The starting design is a 121-residue nanobody set against a DUF951 domain-containing protein from Bacillota.

Target: MYELNQIVRLKKPHPCGGKDWEIVRVGEDIKLRCLTCGRFVNLTRDELKKQARPAGNAEEKKANEESGKKV

Starting nanobody: QVQLQESGGGLVQAGGSLRLSCAASGRSVSNLDIGWFRQAPGTEREFVAAIQGDSGRTYYADSVKGRFTISIDKAKNTVYLQMNSLKPEDTAVYYCAAHDTRQTRGYEVYWGQGTQVTVSS

The two are predicted to dock like this:
């Protein structure tokens, strides 16, 4: 379900304002790195499922959403 | 367990200045990533500015760059948001938020109760 280097968007923002996270370790838990500030969090698979927005092509969606945030 | 309390909000004329405070307890601000968010009625909460307690690195939304400055006073365990050249569109409830950088499991963001900033024309 989750793969190394996959980009996931979390429902709640990090205090730095970032919402997009890279999966940097897939094991018993999932380690994520904030793409804005580089901080790490470790979530269980259940926690990640609850906190992540529904996935699509996260890299394309992230790029499109950042473009659209020009408003 | 981190508690945050905002203060310093109020009514100010366009072009004026305010300084918001986010006082933290339960954890040293040196171990927190702390950000300011704001929310106007009928809108989503939007990011304003953030500071890393350990490095002092700062982040700003484009809409506030050059007008707002975030800073930290470790002795008072408090983060400040200096808001200059205020505009009516800066009117919102301002919240501080924190993440404990030493948290090894889970993803917790702690929020204050908010402080109202109103900028009149």
């Amino acid at each position: 379900m989750y793969e190394l280097n996959q980009i996931v968007r979390l429902k709640k923002p990090h205090p730095c304002g970032g919402k997009d996270w890279e999966i940097v370790r897939v094991g018993e838990d999932i380690k994520l790195r904030c793409l804005t500030c580089g901080r790490f969090v470790n979530l269980t698979r259940d926690e990640l499922k609850k906190q992540a927005r529904p996935a699509g092509n996260a890299e394309e969606k992230k790029a499109n959403e950042e473009s659209g945030k020009k408003v | 367990q981190v508690q945050l309390q905002e203060s310093g909000g109020g009514l100010v004329q366009a072009g004026g200045s305010l300084r918001l405070s986010c006082a933290a307890s339960g954890r040293s601000v040196s171990n927190l990533d702390i950000g300011w968010f704001r929310q106007a009625p009928g809108t989503e909460r939007e990011f304003v500015a953030a500071i890393q307690g350990d490095s002092g690195r700062t982040y700003y939304a484009d809409s506030v760059k050059g007008r707002f400055t975030i800073s930290i006073d470790k002795a008072k365990n408090t983060v400040y948001l200096q808001m200059n050249s205020l505009k009516p569109e800066d009117t919102a409830v301002y919240y501080c938020a924190a993440h404990d950088t030493r948290q090894t499991r889970g993803y917790e963001v702690y929020w204050g109760q908010g402080t109202q900033v109103t900028v009149s024309s």

Residues are numbered sequentially along each chain, not by an antibody scheme. The nanobody gathers around the target's K12–G17 loop, using framework residues F37 and F47 alongside its CDRs. Its D33 and D54 form salt bridges with the target's R39, while CDR3 hydrogen-bonds to the target's strand at N42 and lays Y107 against a largely nonpolar patch. All structures and binding outcomes here are computed, and none has been measured. Each mutant is made from, and compared with, the best nanobody so far, the incumbent.

The first mutant is D33→L/R105→K. In CDR1, D33 rests against the target's H14 and pairs with R39; in CDR3, R105 only grazes the target's D29 and N42. Predicted affinity falls. Leucine contacts H14, P15 and C16 but cannot form the salt bridge, and lysine just brushes N42. The lost charge pair is a plausible cause, though either mutation could contribute.

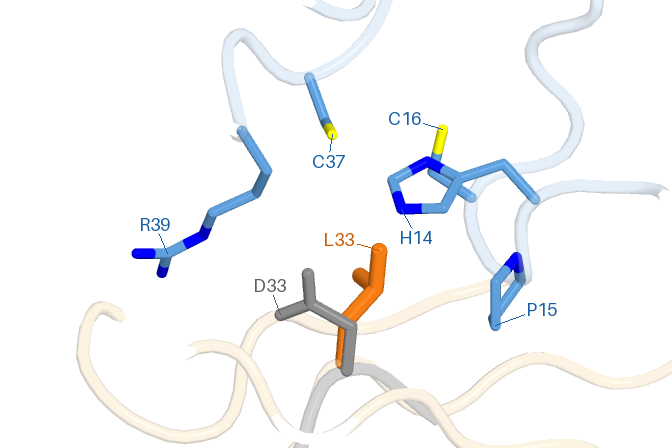
D33→L near target H14, P15, C16 and R39, with the old side chain gray, the new one orange and target residues blue. Dashes in these pictures mark polar contacts in a single prediction; the text counts only contacts that most of the models share.

G35→D/Y59→R changes a CDR1 glycine that skims the target's P15 and a CDR2 tyrosine lying against its T36 and C37. Predicted affinity is far lower, and the complex cannot be modelled with confidence. There are no reliable new contacts to read, but a charged side chain may fit poorly where glycine sat beside proline.

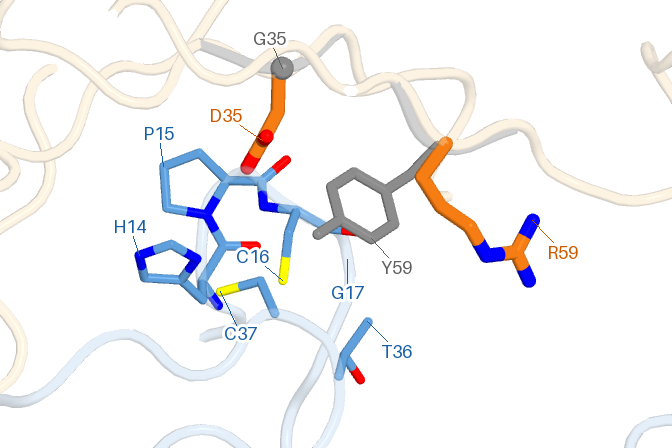
G35→D/Y59→R laid onto the incumbent's pose, near target P15, T36 and C37.

T104→I alters a CDR3 residue whose backbone hydrogen-bonds to the target's N42. Predicted affinity rises, and this mutant becomes the incumbent. Isoleucine keeps that bond and adds no contact, so its own interactions do not explain the gain. Its neighbor R105 now forms a salt bridge with the target's D29, which may point to an indirect effect on the loop.

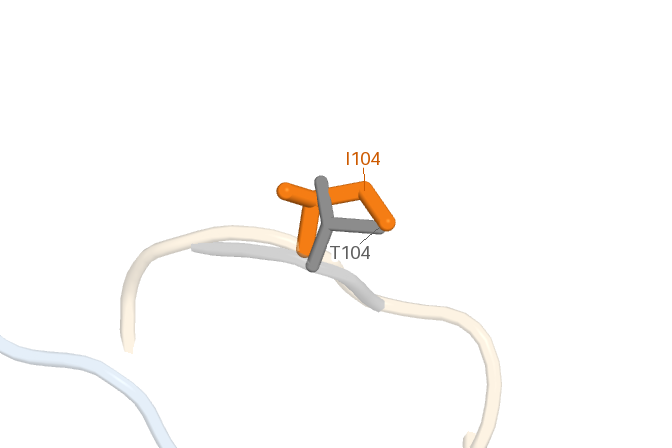
T104→I, with no target residue close enough to be drawn.

R57→Y/A97→L pairs a CDR2 position that has no consistent target contact with a CDR3 alanine lightly touching the target's P15. The result is lower predicted affinity. Tyrosine also stays clear of the target. Leucine reaches P13 and P15, but the binder's H99 loses H14 and its V109 loses P15, so the added bulk may be displacing its neighbors.

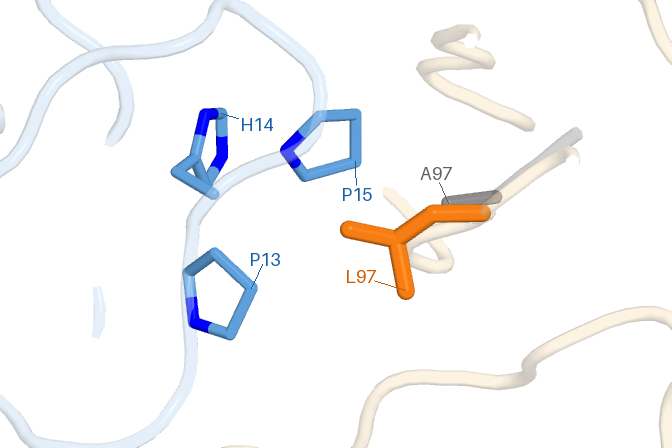
A97→L beside target P13, H14 and P15.

R105→G removes the side chain that pairs with the target's D29 and leans on T44. Predicted affinity falls sharply. Glycine makes no lasting contact, and the binder's H99 slips off the target's H14. The missing salt bridge probably matters, and glycine may also loosen the loop.

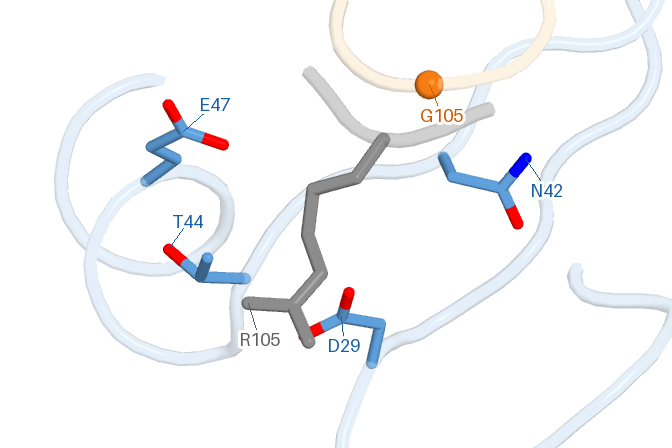
R105→G near target D29, N42 and T44.

Q52→W enlarges a CDR2 residue at the fringe of the target's C37 and R39. Predicted affinity is lower. Tryptophan sits against both, while the binder's Y59 loses the target's T36. A large ring may be awkward beside an arginine already engaged by two aspartates.

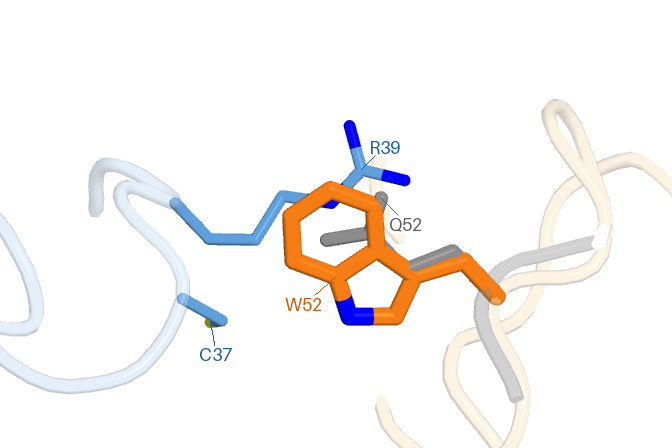
Q52→W beside target C37 and R39.

H99→Y replaces a CDR3 histidine nestled against the target's H14 and P15. Predicted affinity falls a long way. Tyrosine keeps both contacts, reaches V41 and hydrogen-bonds to the backbone of the target's F40, while the binder's D33 loses H14. The new contacts do not account for the drop, though the longer ring may crowd the area around H14.

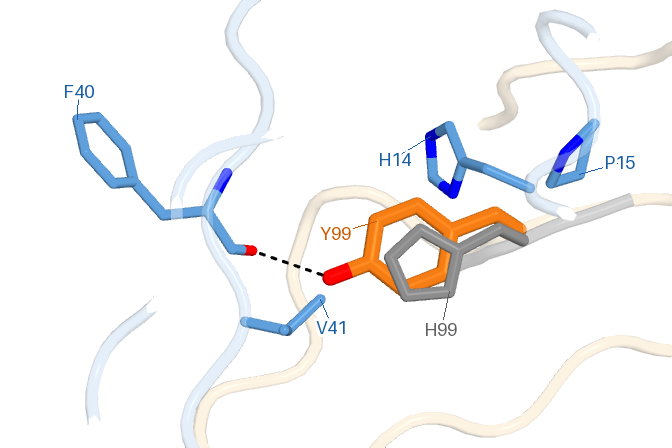
H99→Y among target H14, P15, F40 and V41.

R105→S/G106→A changes the arginine paired with the target's D29 and the glycine that makes a backbone-to-backbone hydrogen bond with N42. Predicted affinity is much lower. Both interactions disappear, leaving serine and alanine in glancing contact with N42. Glycine may permit a backbone shape that alanine resists, but its share of the loss cannot be separated.

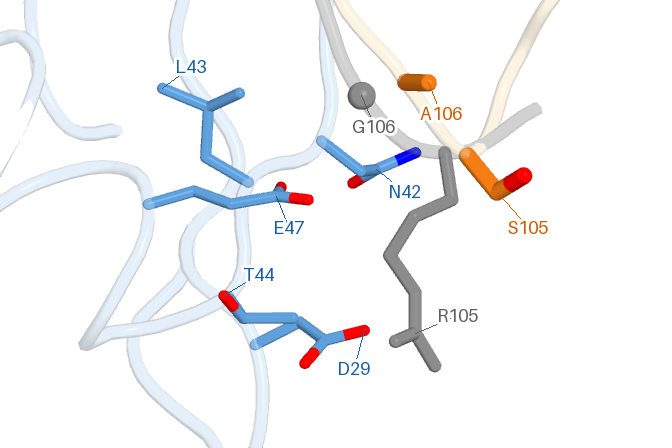
R105→S/G106→A near target D29, N42 and T44.

I104→T/R105→I restores threonine at the position bonded to the target's N42 and replaces D29's salt-bridge partner. Here predicted affinity falls. The backbone bond survives, and I105 spreads across the target's D29, N42, L43 and T44. Nonpolar contact may be a poor substitute for a charge pair, although the mutant also undoes the earlier favorable mutation.

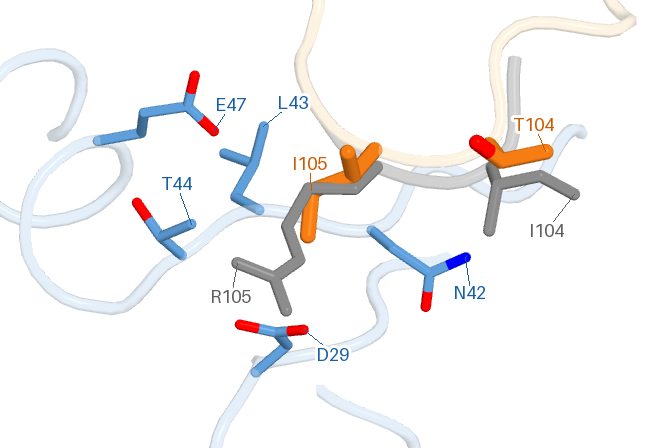
I104→T/R105→I near target D29, N42, L43 and T44.

D33→Q/Y107→N alters the aspartate paired with the target's R39 and the CDR3 tyrosine covering its L10, K12, H14, W21 and V41. Predicted affinity drops steeply. Glutamine hydrogen-bonds to H14 and touches C16 but gives up R39. Asparagine retains only V41 and a backbone bond to K12. Losing a salt bridge and a broad aromatic contact together probably explains the fall.

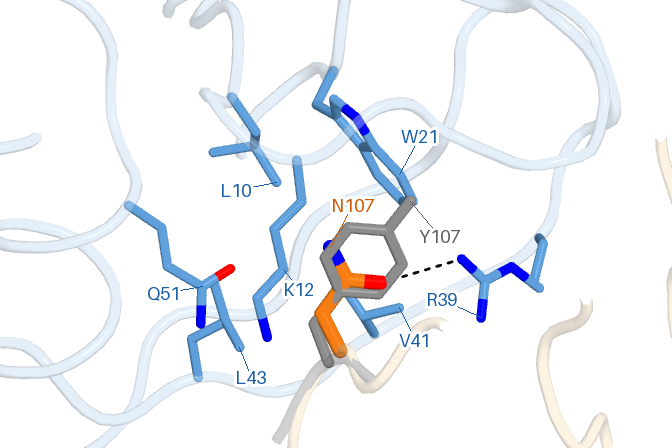
Y107→N near target L10, K12, W21 and V41.

Y59→T/Y107→F changes two tyrosines. Y59 lies on the target's T36 and C37, while Y107 covers the nonpolar patch and hydrogen-bonds to the backbone of the target's P13 and H14. Predicted affinity is higher, so both mutations pass into the new incumbent. Threonine no longer holds the target. Phenylalanine gives up the bonds to P13 and H14 but keeps the patch and the K12 backbone bond, and now lies against P13. The binder's F37 also gains the target's G17. A purely nonpolar ring may seat better here, though neither mutation alone can be credited.

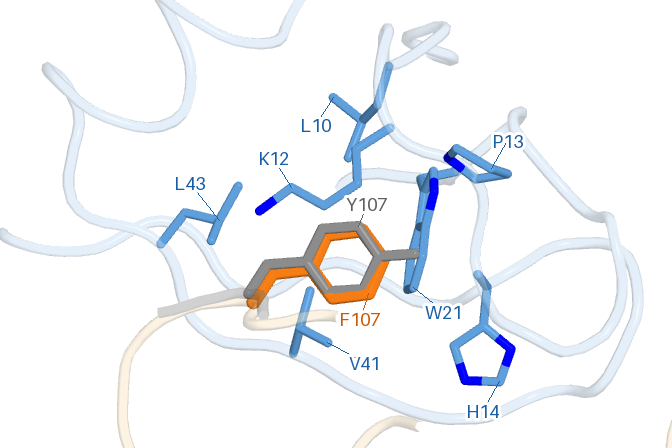
Y107→F among target L10, K12, P13, H14, W21 and V41.

R105→N/G106→R moves the arginine one place along, changing the residues that hold the target's D29 and N42. A large fall in predicted affinity follows. Both replacements merely skim N42, and although the binder's I104 gains a backbone-to-backbone bond there, D29 loses its salt bridge. The charge seems useful only when properly positioned, and losing glycine may add to the cost.

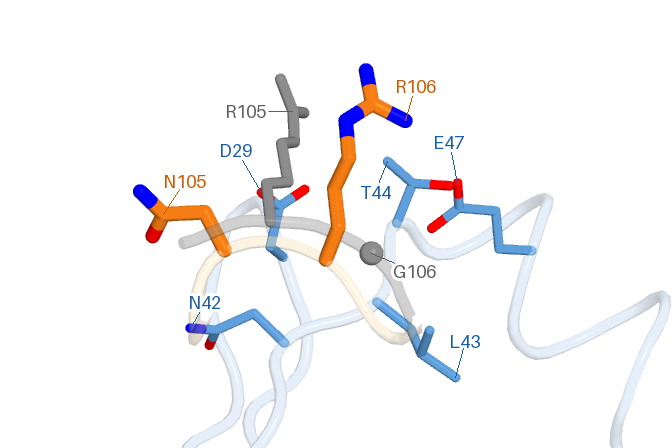
R105→N/G106→R near target D29, N42 and T44.

F107→N takes away the ring spanning the target's L10, K12, P13, H14, W21 and V41. Predicted affinity falls. Asparagine keeps the K12 backbone bond, touches V41 and L43, and hydrogen-bonds to the target's Q51. That polar bond apparently cannot repay the nonpolar surface left uncovered.

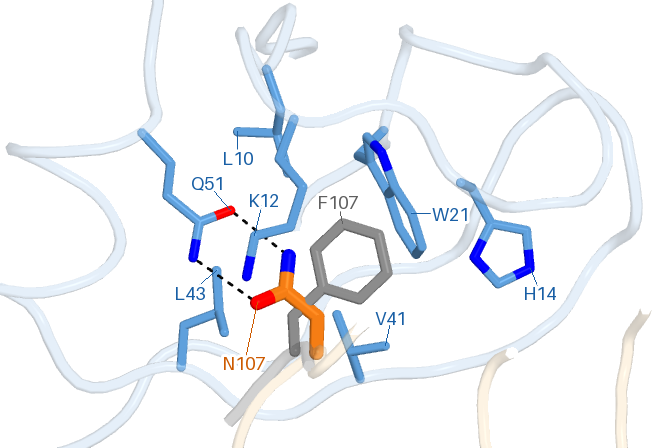
F107→N near target L10, W21, V41, L43 and Q51.

Q52→L/F107→N combines that same removal of the ring with a change to the glutamine grazing the target's C37 and R39. This time predicted affinity is far lower. Asparagine behaves as before, leucine contacts C37, and the binder's D33 loses its hold on the target's H14. Since F107→N alone costs less, leucine appears to add a penalty, perhaps by disturbing the polar surroundings of R39.

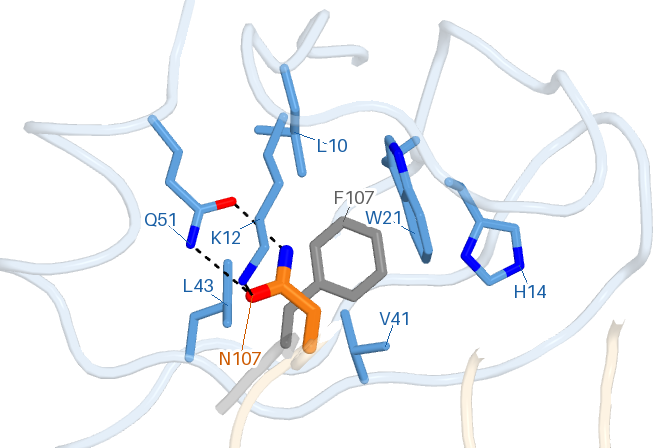
F107→N in the double mutant, near target W21, V41, L43 and Q51.

D33→S/I34→M alters adjacent CDR1 residues. D33 pairs with the target's R39 and, in this incumbent, hydrogen-bonds to H14; I34 just reaches P15. Predicted affinity falls heavily. Serine only brushes H14, P15 and C16, and methionine remains marginal. The binder's Q52 picks up a hydrogen bond to R39, probably a weak replacement for the salt bridge.

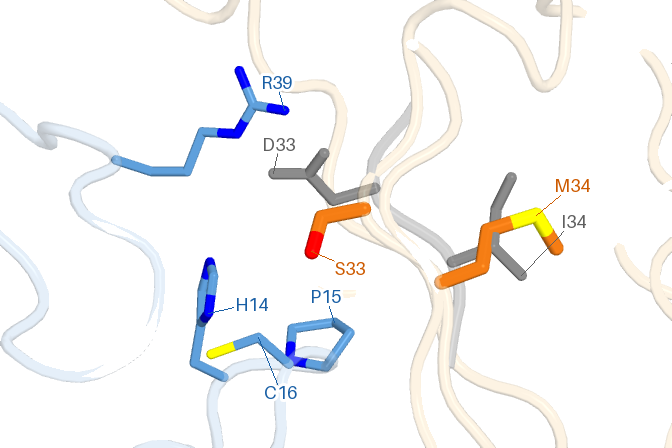
D33→S/I34→M near target H14, P15, C16 and R39.

R105→I/F107→Y replaces the partner of the target's D29 and returns a hydroxyl to the ring on the nonpolar patch. Predicted affinity comes out much lower. Isoleucine touches the target's D29, N42 and T44 without a charge pair. Tyrosine regains its bonds to the P13 and H14 backbone but loses L10. Both changes may contribute.

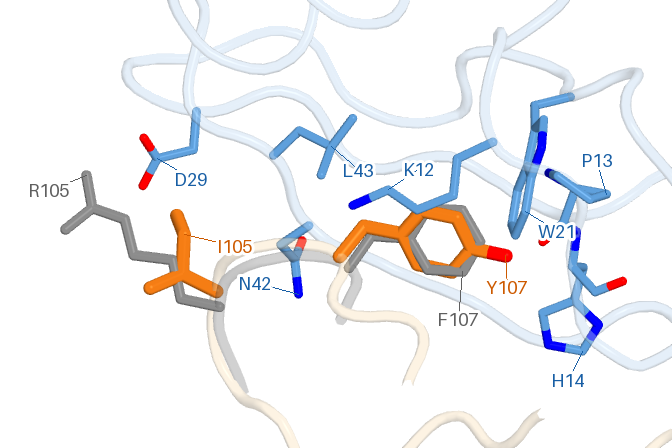
R105→I/F107→Y near target P13, H14, W21, D29 and N42.

I104→Y/R105→S changes the residue bonded to the target's N42 and the arginine paired with D29. Predicted affinity is lower. Tyrosine preserves the backbone bond, while serine makes only faint contact with the target's D29, N42 and E47. The lost salt bridge is again a likely cause, though the contacts do not explain why this fall is milder than with R105→S/G106→A or R105→G.

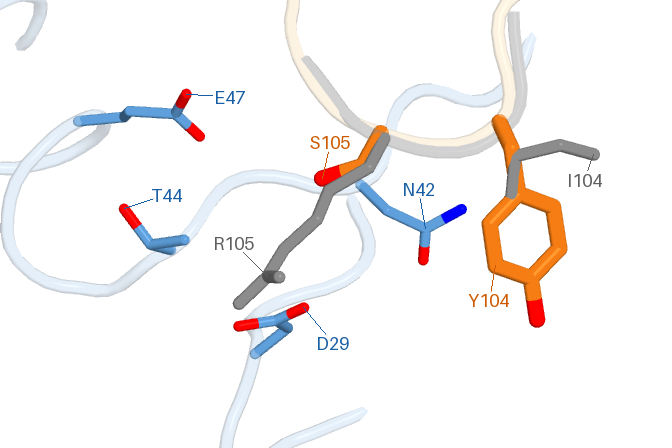
I104→Y/R105→S near target D29, N42, T44 and E47.

V109→F enlarges a CDR3 residue tucked against the target's K12 and P15. Predicted affinity falls markedly. Phenylalanine trades K12 for H14, and three binder links break: D33's hydrogen bond to H14, I104's to N42, and R105's salt bridge with D29. Such scattered losses suggest that the ring pushes CDR3 out of position.

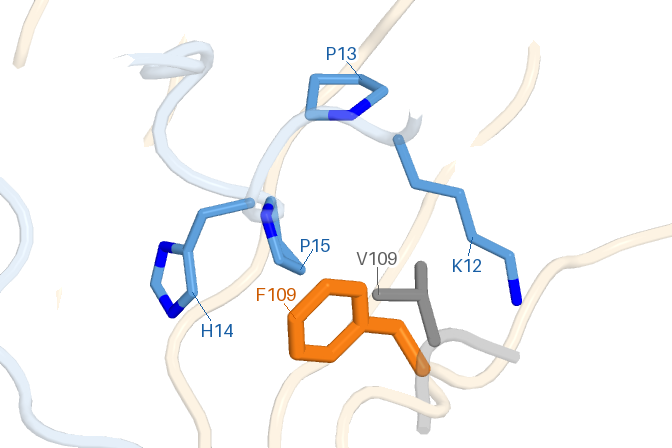
V109→F beside target K12, P13, H14 and P15.

I104→T/F107→Y restores the original residues at the link to the target's N42 and on the nonpolar patch. Predicted affinity falls. Threonine keeps the backbone bond, and tyrosine again hydrogen-bonds to the target's P13 and H14. The contacts offer no clear reason, but the result agrees with the earlier gains and suggests that those extra bonds bring little benefit.

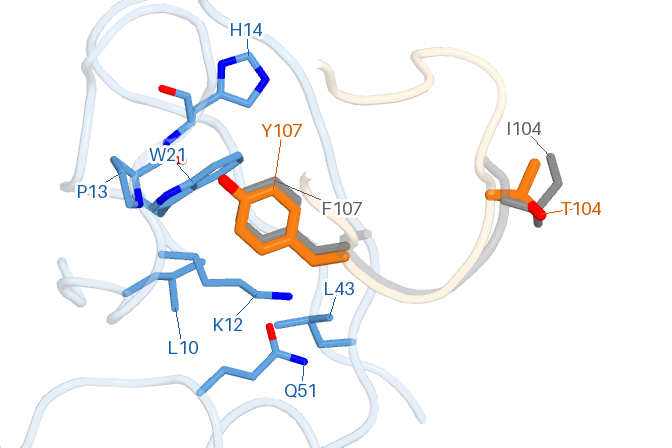
I104→T/F107→Y near target L10, K12, P13, H14 and W21.

The best design overall is Y59→T/T104→I/Y107→F, with a confidently modelled interface and higher predicted affinity than the start.

Final nanobody: QVQLQESGGGLVQAGGSLRLSCAASGRSVSNLDIGWFRQAPGTEREFVAAIQGDSGRTTYADSVKGRFTISIDKAKNTVYLQMNSLKPEDTAVYYCAAHDTRQIRGFEVYWGQGTQVTVSS

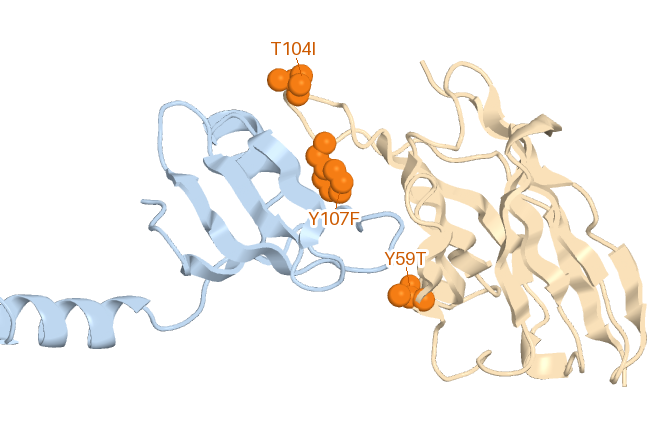
The final complex, with the target pale blue, the binder pale orange and side chains that differ from the start as orange spheres.

The predictions favor an aromatic ring at binder position 107, with phenylalanine in the best design, covering the target's L10, W21 and V41 and the neighboring loop. They favor two charge pairings: binder D33, joined by D54, with target R39, and binder R105 with target D29. Along the target's N42, they favor backbone bonds from I104 and G106, although glycine was never changed alone.

Around the target's P13–G17 stretch, the binder's F37, F47 and A50 supply nonpolar contact, and the predictions favor keeping H99, V109 and probably G35 and A97 at their present size. They argue against added bulk there, large nonpolar residues at binder position 52, a small polar residue at 107, and giving up a salt bridge for more surface contact.